# Fitting a nanobody to a greasy helical face on a TetR-like domain

The target is a tetracyclin repressor-like C-terminal domain-containing protein from *Paenibacillus soyae*. The site considered here is mostly helical and rich in hydrophobic side chains, including F43, L46, I47, I50, I77, I97 and L104. Charged residues lie among or near them: E5, E59 and K108 in loops, E94 in a helix. A binder must therefore cover greasy surface without burying unpaired charge, while finding suitable partners for the polar groups.

Target: MPQIESSMPRFHQPLQLARNTAVEADDGYLALREDAVAAHGRFAALIQSILDKGVDNGELQPDMGTEAVASFIVSSIEGGVMSSRLTQDNKHVEFVIQHIGLVLSAYKIRD

The binder is a nanobody, a single antibody domain that usually makes contact through three loops, CDR1, CDR2 and CDR3. The starting design had no reliably predicted placement on the target, so its contacts could not be read.

Starting binder: EVQLVESGGGVVQPGGSLRLSCVASRILFPIDVFAWYRQTPGNQRDWLATIIGGTIEFYADSVKGRFTVSRDNAKNTVYLQMNSLRPEDTALYYCRDQIRGYWGQGTLVTVSS

In silico complex, binder last:
Amino acid sequence: MPQIESSMPRFHQPLQLARNTAVEADDGYLALREDAVAAHGRFAALIQSILDKGVDNGELQPDMGTEAVASFIVSSIEGGVMSSRLTQDNKHVEFVIQHIGLVLSAYKIRD
Amino acid sequence: EVQLVESGGGVVQPGGSLRLSCVASRILFPIDVFAWYRQTPGNQRDWLATIIGGTIEFYADSVKGRFTVSRDNAKNTVYLQMNSLRPEDTALYYCRDQIRGYWGQGTLVTVSS
């Protein structure tokens, strides 16, 4: 039976570093939550920076709202990973990746 | 129109390594999304890895830690570095432009002694 593991983006090591320091204490729940929030923010900022470069290069519409689109992309990836783990089927993350392409296509400047 | 040409497939022993290349017919943009898939007997293409903007990488569990996706904008090329290859990695490997929906024609990887 295929193992559907989290297909969460492989980012630099910030999640692992924060998690390693937090697991040792009764404050672990709060520290784990804070680490997760920080990691989510870094993921969203990274995607937004890619979109901002696309706008700066004239590849994407300048009024697309890169913060909002980045938030959508991050939320969709996280949801697709969760759905794939829940159902043990990798197709949900694949659907999200495909639709990220369609969303970006809608904001591309022609030629 | 975009064309994608995969290369680098071949026959390799278990534990070996290969690097696949996917050359795009146009300049790669920071917003481009590329993915690698493979197809084994049974007619299902399995997603392996995706790269967004040259820096954000996603991997299927079956290849995480063994495969690395990357890209070289100067060469309009996306790579899949495959290490610690196993017989079950034997497949036809495809790259895909996820924004435009184009597939390459595939490159065959065979892992056997």

Both the structures and the verdicts on binding below were computed from models of the complex; nothing was measured. Each candidate was compared with the parent, the best design so far.

## V33→A, E57→I and Y59→F

The first candidate trimmed V33 in CDR1 to alanine and, in CDR2, replaced acidic E57 with isoleucine and removed the hydroxyl of Y59. Predicted binding was weaker, and the parent stayed. Together the mutations made the loops greasier at 57 and less polar at 59. Neither parent nor candidate had a trustworthy placement, so contacts cannot explain the result.

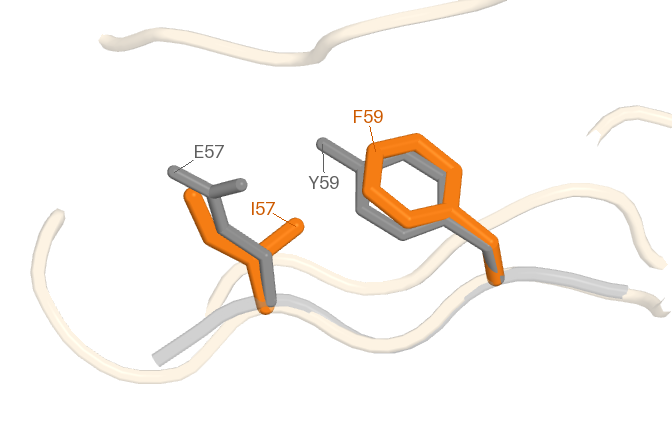
E57→I and Y59→F, old side chains gray and new ones orange, with the old binder laid onto the new pose; no target residue (blue) is close enough to be drawn. The close-ups each come from a single predicted structure, whose polar contacts are dashed; a bond that most other predictions lack is treated as absent in the text.

## G53→T, I56→M and I99→L

This candidate put threonine at G53 and flexible methionine at I56, both in CDR2, and leucine at I99 in CDR3. It came out behind in the prediction, leaving the parent unchanged. Methionine and leucine kept their positions hydrophobic but changed the side chains' shape, while threonine added bulk where glycine had none. With no dependable pose before or after, the cause stays open.

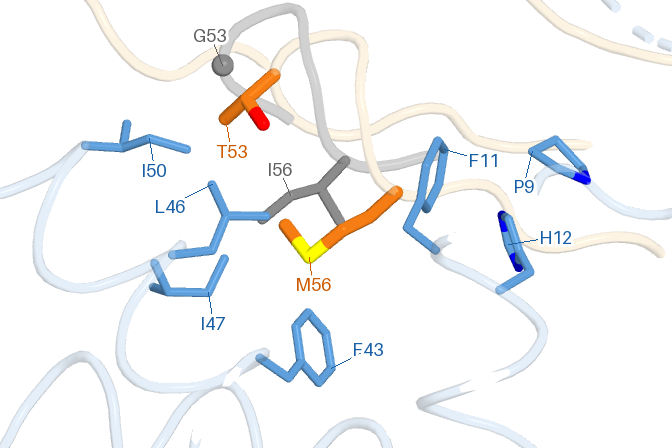
I56→M and G53→T, with the target's P9, F11, H12, F43, L46, I47 and I50.

## G53→L, I99→L and R100→K

Here G53 in CDR2 became leucine, while in CDR3 I99 became leucine and R100 became lysine. Predicted affinity decreased, and the parent was kept. The lysine preserved the positive charge, whereas leucine at 53 introduced a large greasy side chain. Again the model settled on no clear placement, so no single mutation can be blamed.

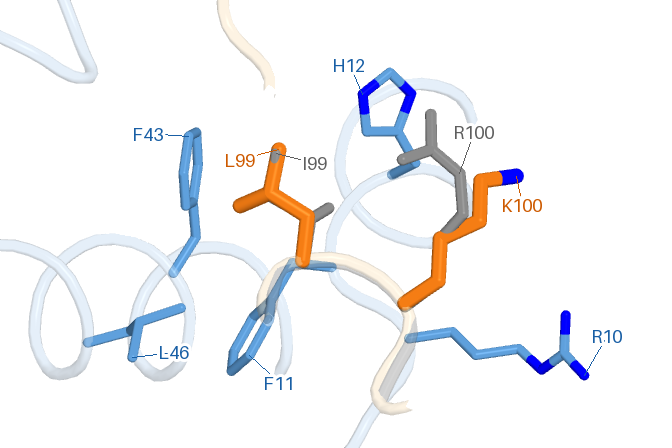
I99→L and R100→K, with the old binder laid onto the new pose and the target's R10, F11, H12, F43 and L46.

## L28→S, I56→V and Q98→H

This candidate exchanged greasy L28 in CDR1 for serine, shortened I56 in CDR2 to valine, and replaced Q98 in CDR3 with histidine. Predicted binding was far stronger, and it became the new parent. A readable interface now appeared: V56 lay against the target's F43, L46, I47 and I50, and H98 against I97, while S28 had no stable contact. Valine's compact, nonpolar side chain plausibly suits that greasy patch, but the three mutations were not separated, and the earlier contacts are unknown.

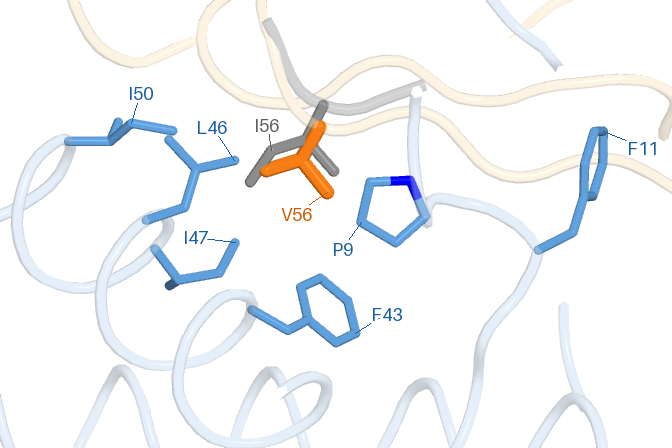
I56→V, with the target's P9, F11, F43, L46, I47 and I50.

## T50→W, Y59→D and I99→M

Two CDR2 mutations, T50→W and Y59→D, were joined by I99→M in CDR3. Predicted affinity fell sharply, so the parent was retained. In the parent, T50 rested on the target's I97 and I99 on L104 and S105, while Y59 had no lasting contact. The candidate lost its reliable placement. Tryptophan's bulk at 50 may have been hard to accommodate, though the other two mutations could also have contributed.

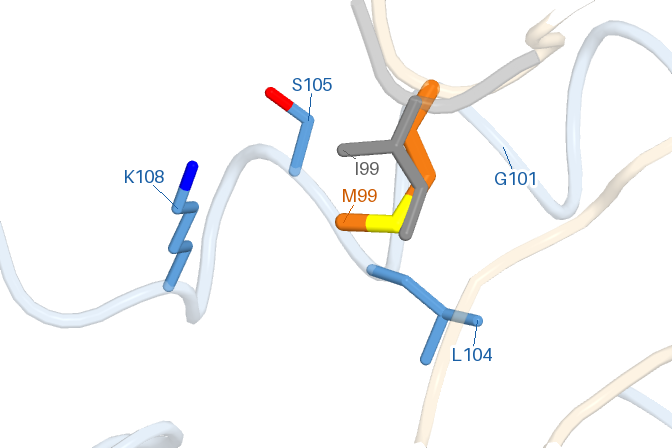
I99→M, with the target's G101, L104, S105 and K108.

## V33→Y, T50→M and Y59→W

This candidate enlarged three positions: V33 in CDR1 became tyrosine, and in CDR2 T50 became methionine and Y59 tryptophan. It came out far behind in the prediction and was not carried forward. The parent's V33 only grazed the target's I97, I100 and L104, and T50 met I97; no dependable pose survived the changes. Excess bulk is a possible reason, but the trio does not show where it mattered.

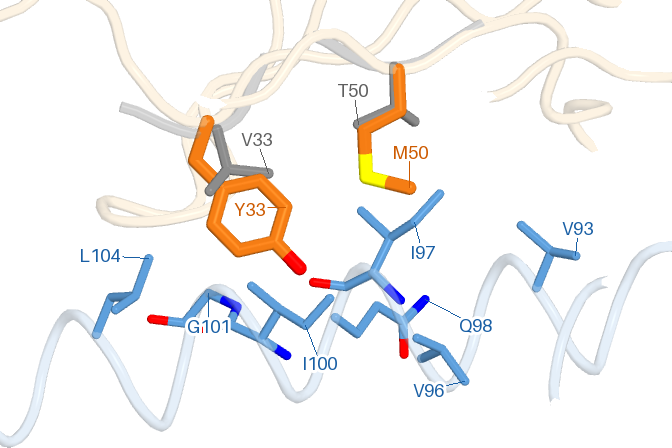
V33→Y and T50→M, with the variant laid onto the parent's pose and the target's V93, V96, I97, Q98, I100, G101 and L104.

## T50→Y

A single mutation put tyrosine at T50 in CDR2. Predicted binding was much weaker, and the parent remained in place. Threonine had made a compact contact with the target's I97; with tyrosine, the confident placement disappeared. Because nothing else changed, the loss belongs to this substitution. The likely reason is size: a large aromatic ring replaced a small side chain.

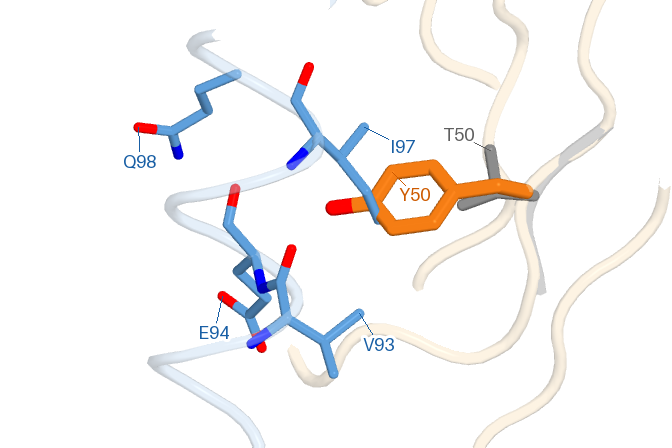
T50→Y, with the variant laid onto the parent's pose and the target's V93, E94, I97 and Q98.

## I52→E

Another single mutation turned I52 in CDR2 into glutamate. The predicted loss of affinity was large, and the parent was kept. I52 had lightly touched the target's I47, I50 and I77, all hydrophobic. Glutamate would bring a negative charge to these residues, which offer it no partner, a probable reason why the model no longer found a firm placement.

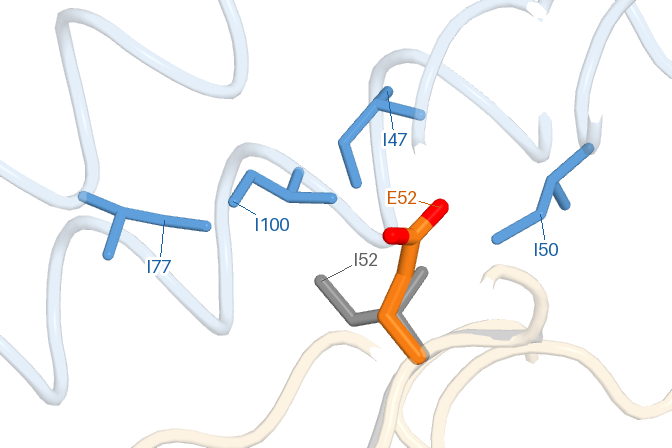
I52→E, with the variant laid onto the parent's pose and the target's I47, I50, I77 and I100.

## G53→E, E57→L and Y59→F

Three CDR2 positions changed together: glycine to glutamate at 53, glutamate to leucine at 57, and tyrosine to phenylalanine at 59. Predicted binding weakened greatly, so the parent stayed. G53 had only brushed the target's I50, and the other two had no stable contacts. A charged side chain near I50 is a plausible problem, but with no clear new pose, the contributions cannot be divided.

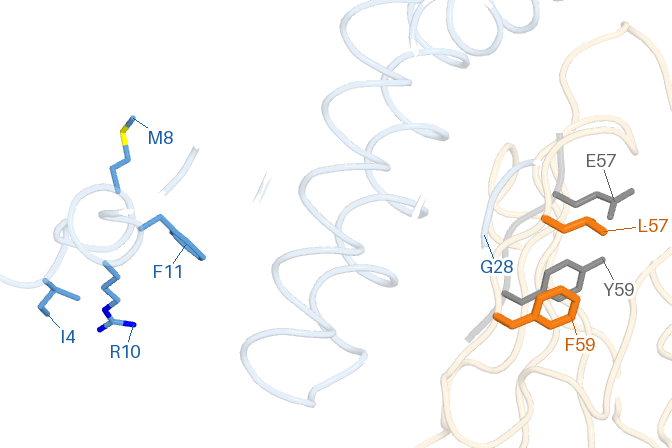
E57→L and Y59→F, with the target's I4, M8, R10, F11 and G28.

## I31→Y, T55→P and Y59→E

This candidate placed tyrosine at I31 in CDR1, with proline at T55 and glutamate at Y59 in CDR2. It came out behind in the prediction, and the parent was retained. I31 had covered the target's I50, L51 and L60; Y31 instead met E59, L60 and K108. P55 touched M8, L46 and I50 and formed a backbone-to-backbone hydrogen bond with F11, while the binder's new E59 barely reached H12. These added contacts did not bring a predicted gain, and the contact list does not explain why.

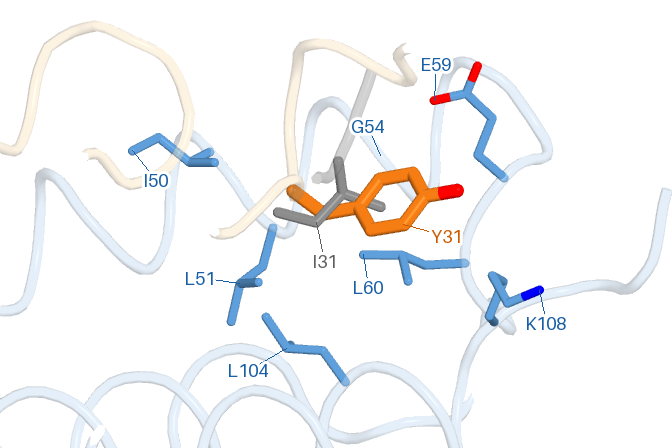
I31→Y, with the target's I50, L51, G54, E59, L60, L104 and K108.

## F58→Y

Here one hydroxyl was added to F58 in CDR2. Predicted affinity dropped steeply, and the parent was kept. Phenylalanine had packed against the target's I77, V93 and I97. Tyrosine kept I77 but exchanged the other two for M8 and F43. The added polarity probably suited this hydrophobic surface less well.

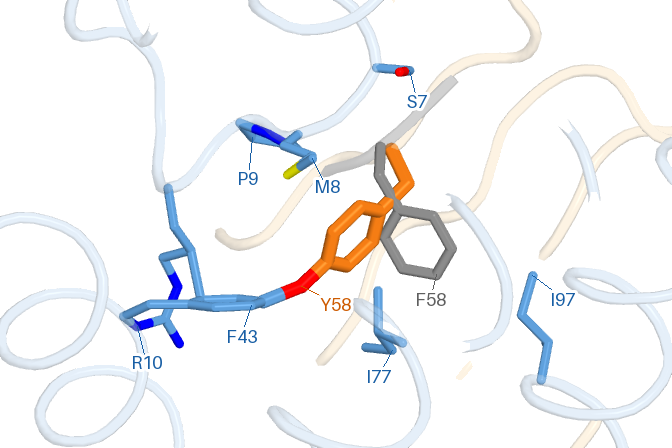
F58→Y, with the target's S7, M8, P9, R10, F43, I77 and I97.

## I31→W

This single mutation put tryptophan at I31 in CDR1. Predicted binding was stronger, and the candidate became the parent. Contacts with the target's I50 and L51 gave way to E59, L60, L104 and K108, including a hydrogen bond to E59. Tryptophan combines a broad aromatic surface with a polar N–H group, which likely suits this mixed environment. Elsewhere, the backbone of I99 gained a hydrogen bond to S105, and R100 no longer sat close to like-charged K108, although Y37 lost its contact with E94.

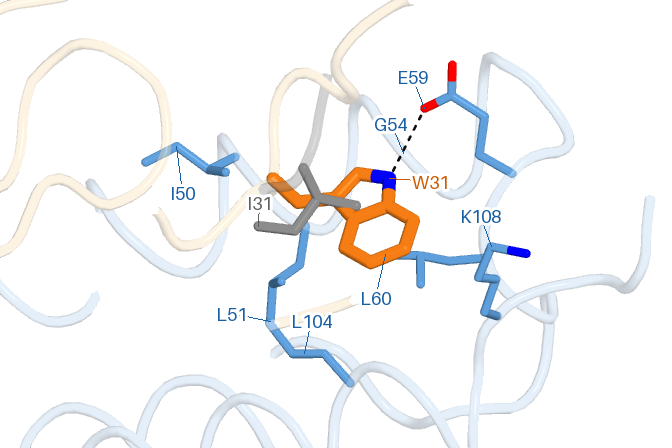
I31→W, with the target's I50, L51, G54, E59, L60, L104 and K108.

## G53→A, T55→V and R96→Q

In CDR2, G53 gained a methyl group and T55 became valine; in CDR3, neutral glutamine replaced R96. The candidate fell far behind in the prediction, leaving the parent in place. Previously G53 had skimmed the target's I50, T55 had packed on L46, and R96 had lightly touched Q98. The model lost its firm placement, and nothing here identifies which mutation was responsible.

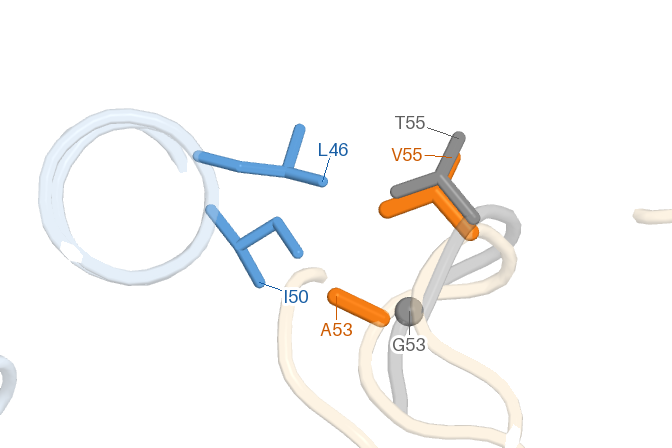
T55→V and G53→A, with the variant laid onto the parent's pose and the target's L46 and I50.

## T55→V, E57→T and F58→L

Three neighboring CDR2 residues changed: T55 to valine, E57 to threonine and F58 to leucine. Predicted affinity increased, and these mutations were carried forward. V55 kept the contact with the target's L46, T57 gained one with E5, and L58 stayed on I77 and I97 but gave up V93. Removing the binder's negative charge near acidic E5 may have helped. There were costs: W47 lost its backbone hydrogen bond to E94, and V56 lost I47. The gain belongs to the group, not to any one member.

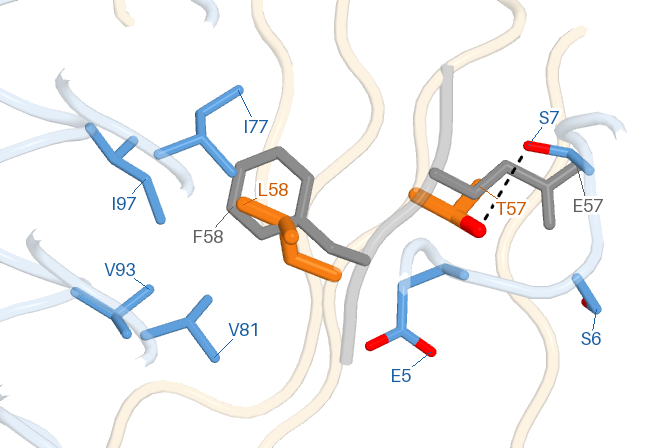
F58→L and E57→T, with the target's E5, S6, S7, I77, V81, V93 and I97.

## D32→N, I99→V and R100→N

This candidate neutralized D32 in CDR1 and, in CDR3, shortened I99 to valine and replaced R100 with asparagine. Predicted binding was essentially unchanged, so the parent stayed. V99 kept the contact with the target's L104 and the backbone hydrogen bond to S105, while also packing on S105. N100 gained a hydrogen bond to K108, but F29 lost its contact with that residue. These gains and losses may have roughly balanced.

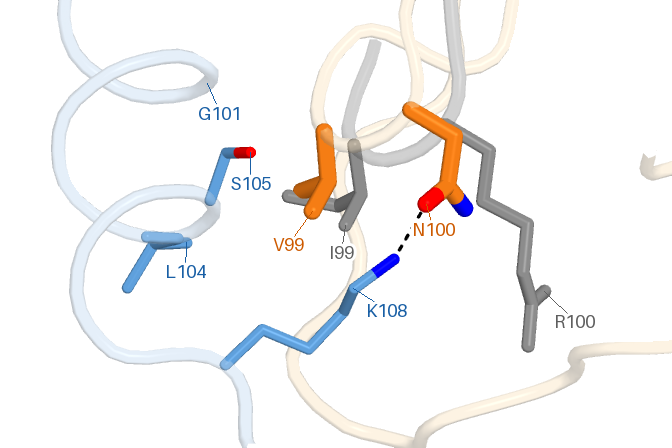
I99→V and R100→N, with the target's G101, L104, S105 and K108.

## V33→A, T57→I and Y59→K

V33 in CDR1 was cut back to alanine, while T57 became isoleucine and Y59 lysine in CDR2. Predicted binding was far weaker, and the parent was kept. The whole pose shifted. I57 left the target's E5 for I97, K59 also lost E5 and merely grazed N90, and W31 gave up E59 and K108 for I50. Losing tryptophan's mixed polar and greasy surroundings may have contributed, but the trio does not reveal which mutation caused the shift.

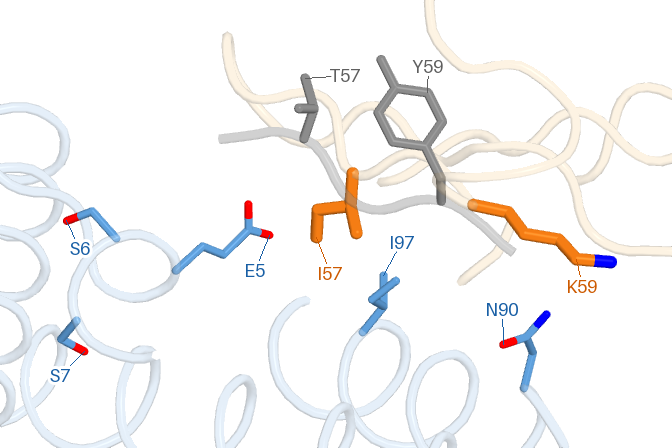
T57→I and Y59→K, with the target's E5, S6, S7, N90 and I97.

## The final design

The best design overall was the parent that entered this last comparison, carrying L28→S, I31→W, T55→V, I56→V, E57→T, F58→L and Q98→H. Its predicted binding was far stronger than the starting design's, with a confidently modelled interface.

Final binder: EVQLVESGGGVVQPGGSLRLSCVASRISFPWDVFAWYRQTPGNQRDWLATIIGGVVTLYADSVKGRFTVSRDNAKNTVYLQMNSLRPEDTALYYCRDHIRGYWGQGTLVTVSS

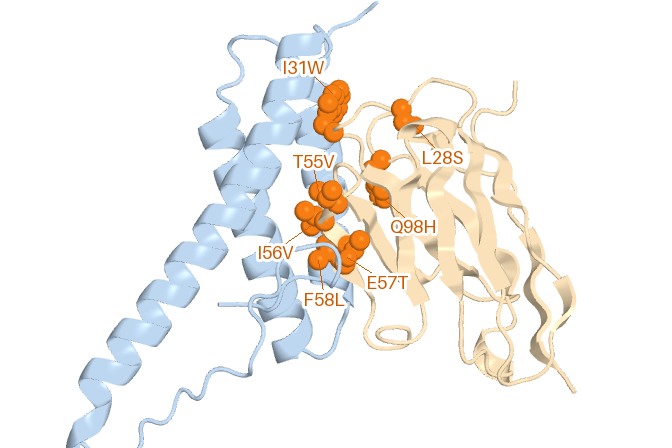
The whole final complex, target pale blue and binder pale orange, with side chains that differ from the start shown as orange spheres.

## What this target wants from a binder

The predictions favor a hydrophobic CDR2 surface with limited bulk. Valines at 55 and 56 and leucine at 58 met the target's L46, F43, I77 and I97, though each arrived alongside other mutations. Position 58 should stay nonpolar: tyrosine alone was costly. Position 52 should avoid glutamate, and position 50 favors small threonine against I97, since tyrosine alone undid the predicted placement.

In CDR1, tryptophan at 31 is the clearest gain, pairing aromatic surface with a hydrogen bond to the target's E59. In CDR3, isoleucine at 99 serves L104 and S105; valine appeared tolerable in a group, while leucine and methionine appeared only in groups that fared worse. Histidine at 98 met I97, but its own value was not isolated.

Near the target's E5, threonine at 57 and tyrosine at 59 are sensible choices to keep. Replacements at 59, like those for glycine at 53, never appeared in an improved candidate, but always came with other mutations, so caution is wiser than a firm rule. Above all, the predictions favor matching greasy with greasy, reserving polar groups for partners such as E59, and avoiding added bulk or charge where the contact is small and hydrophobic.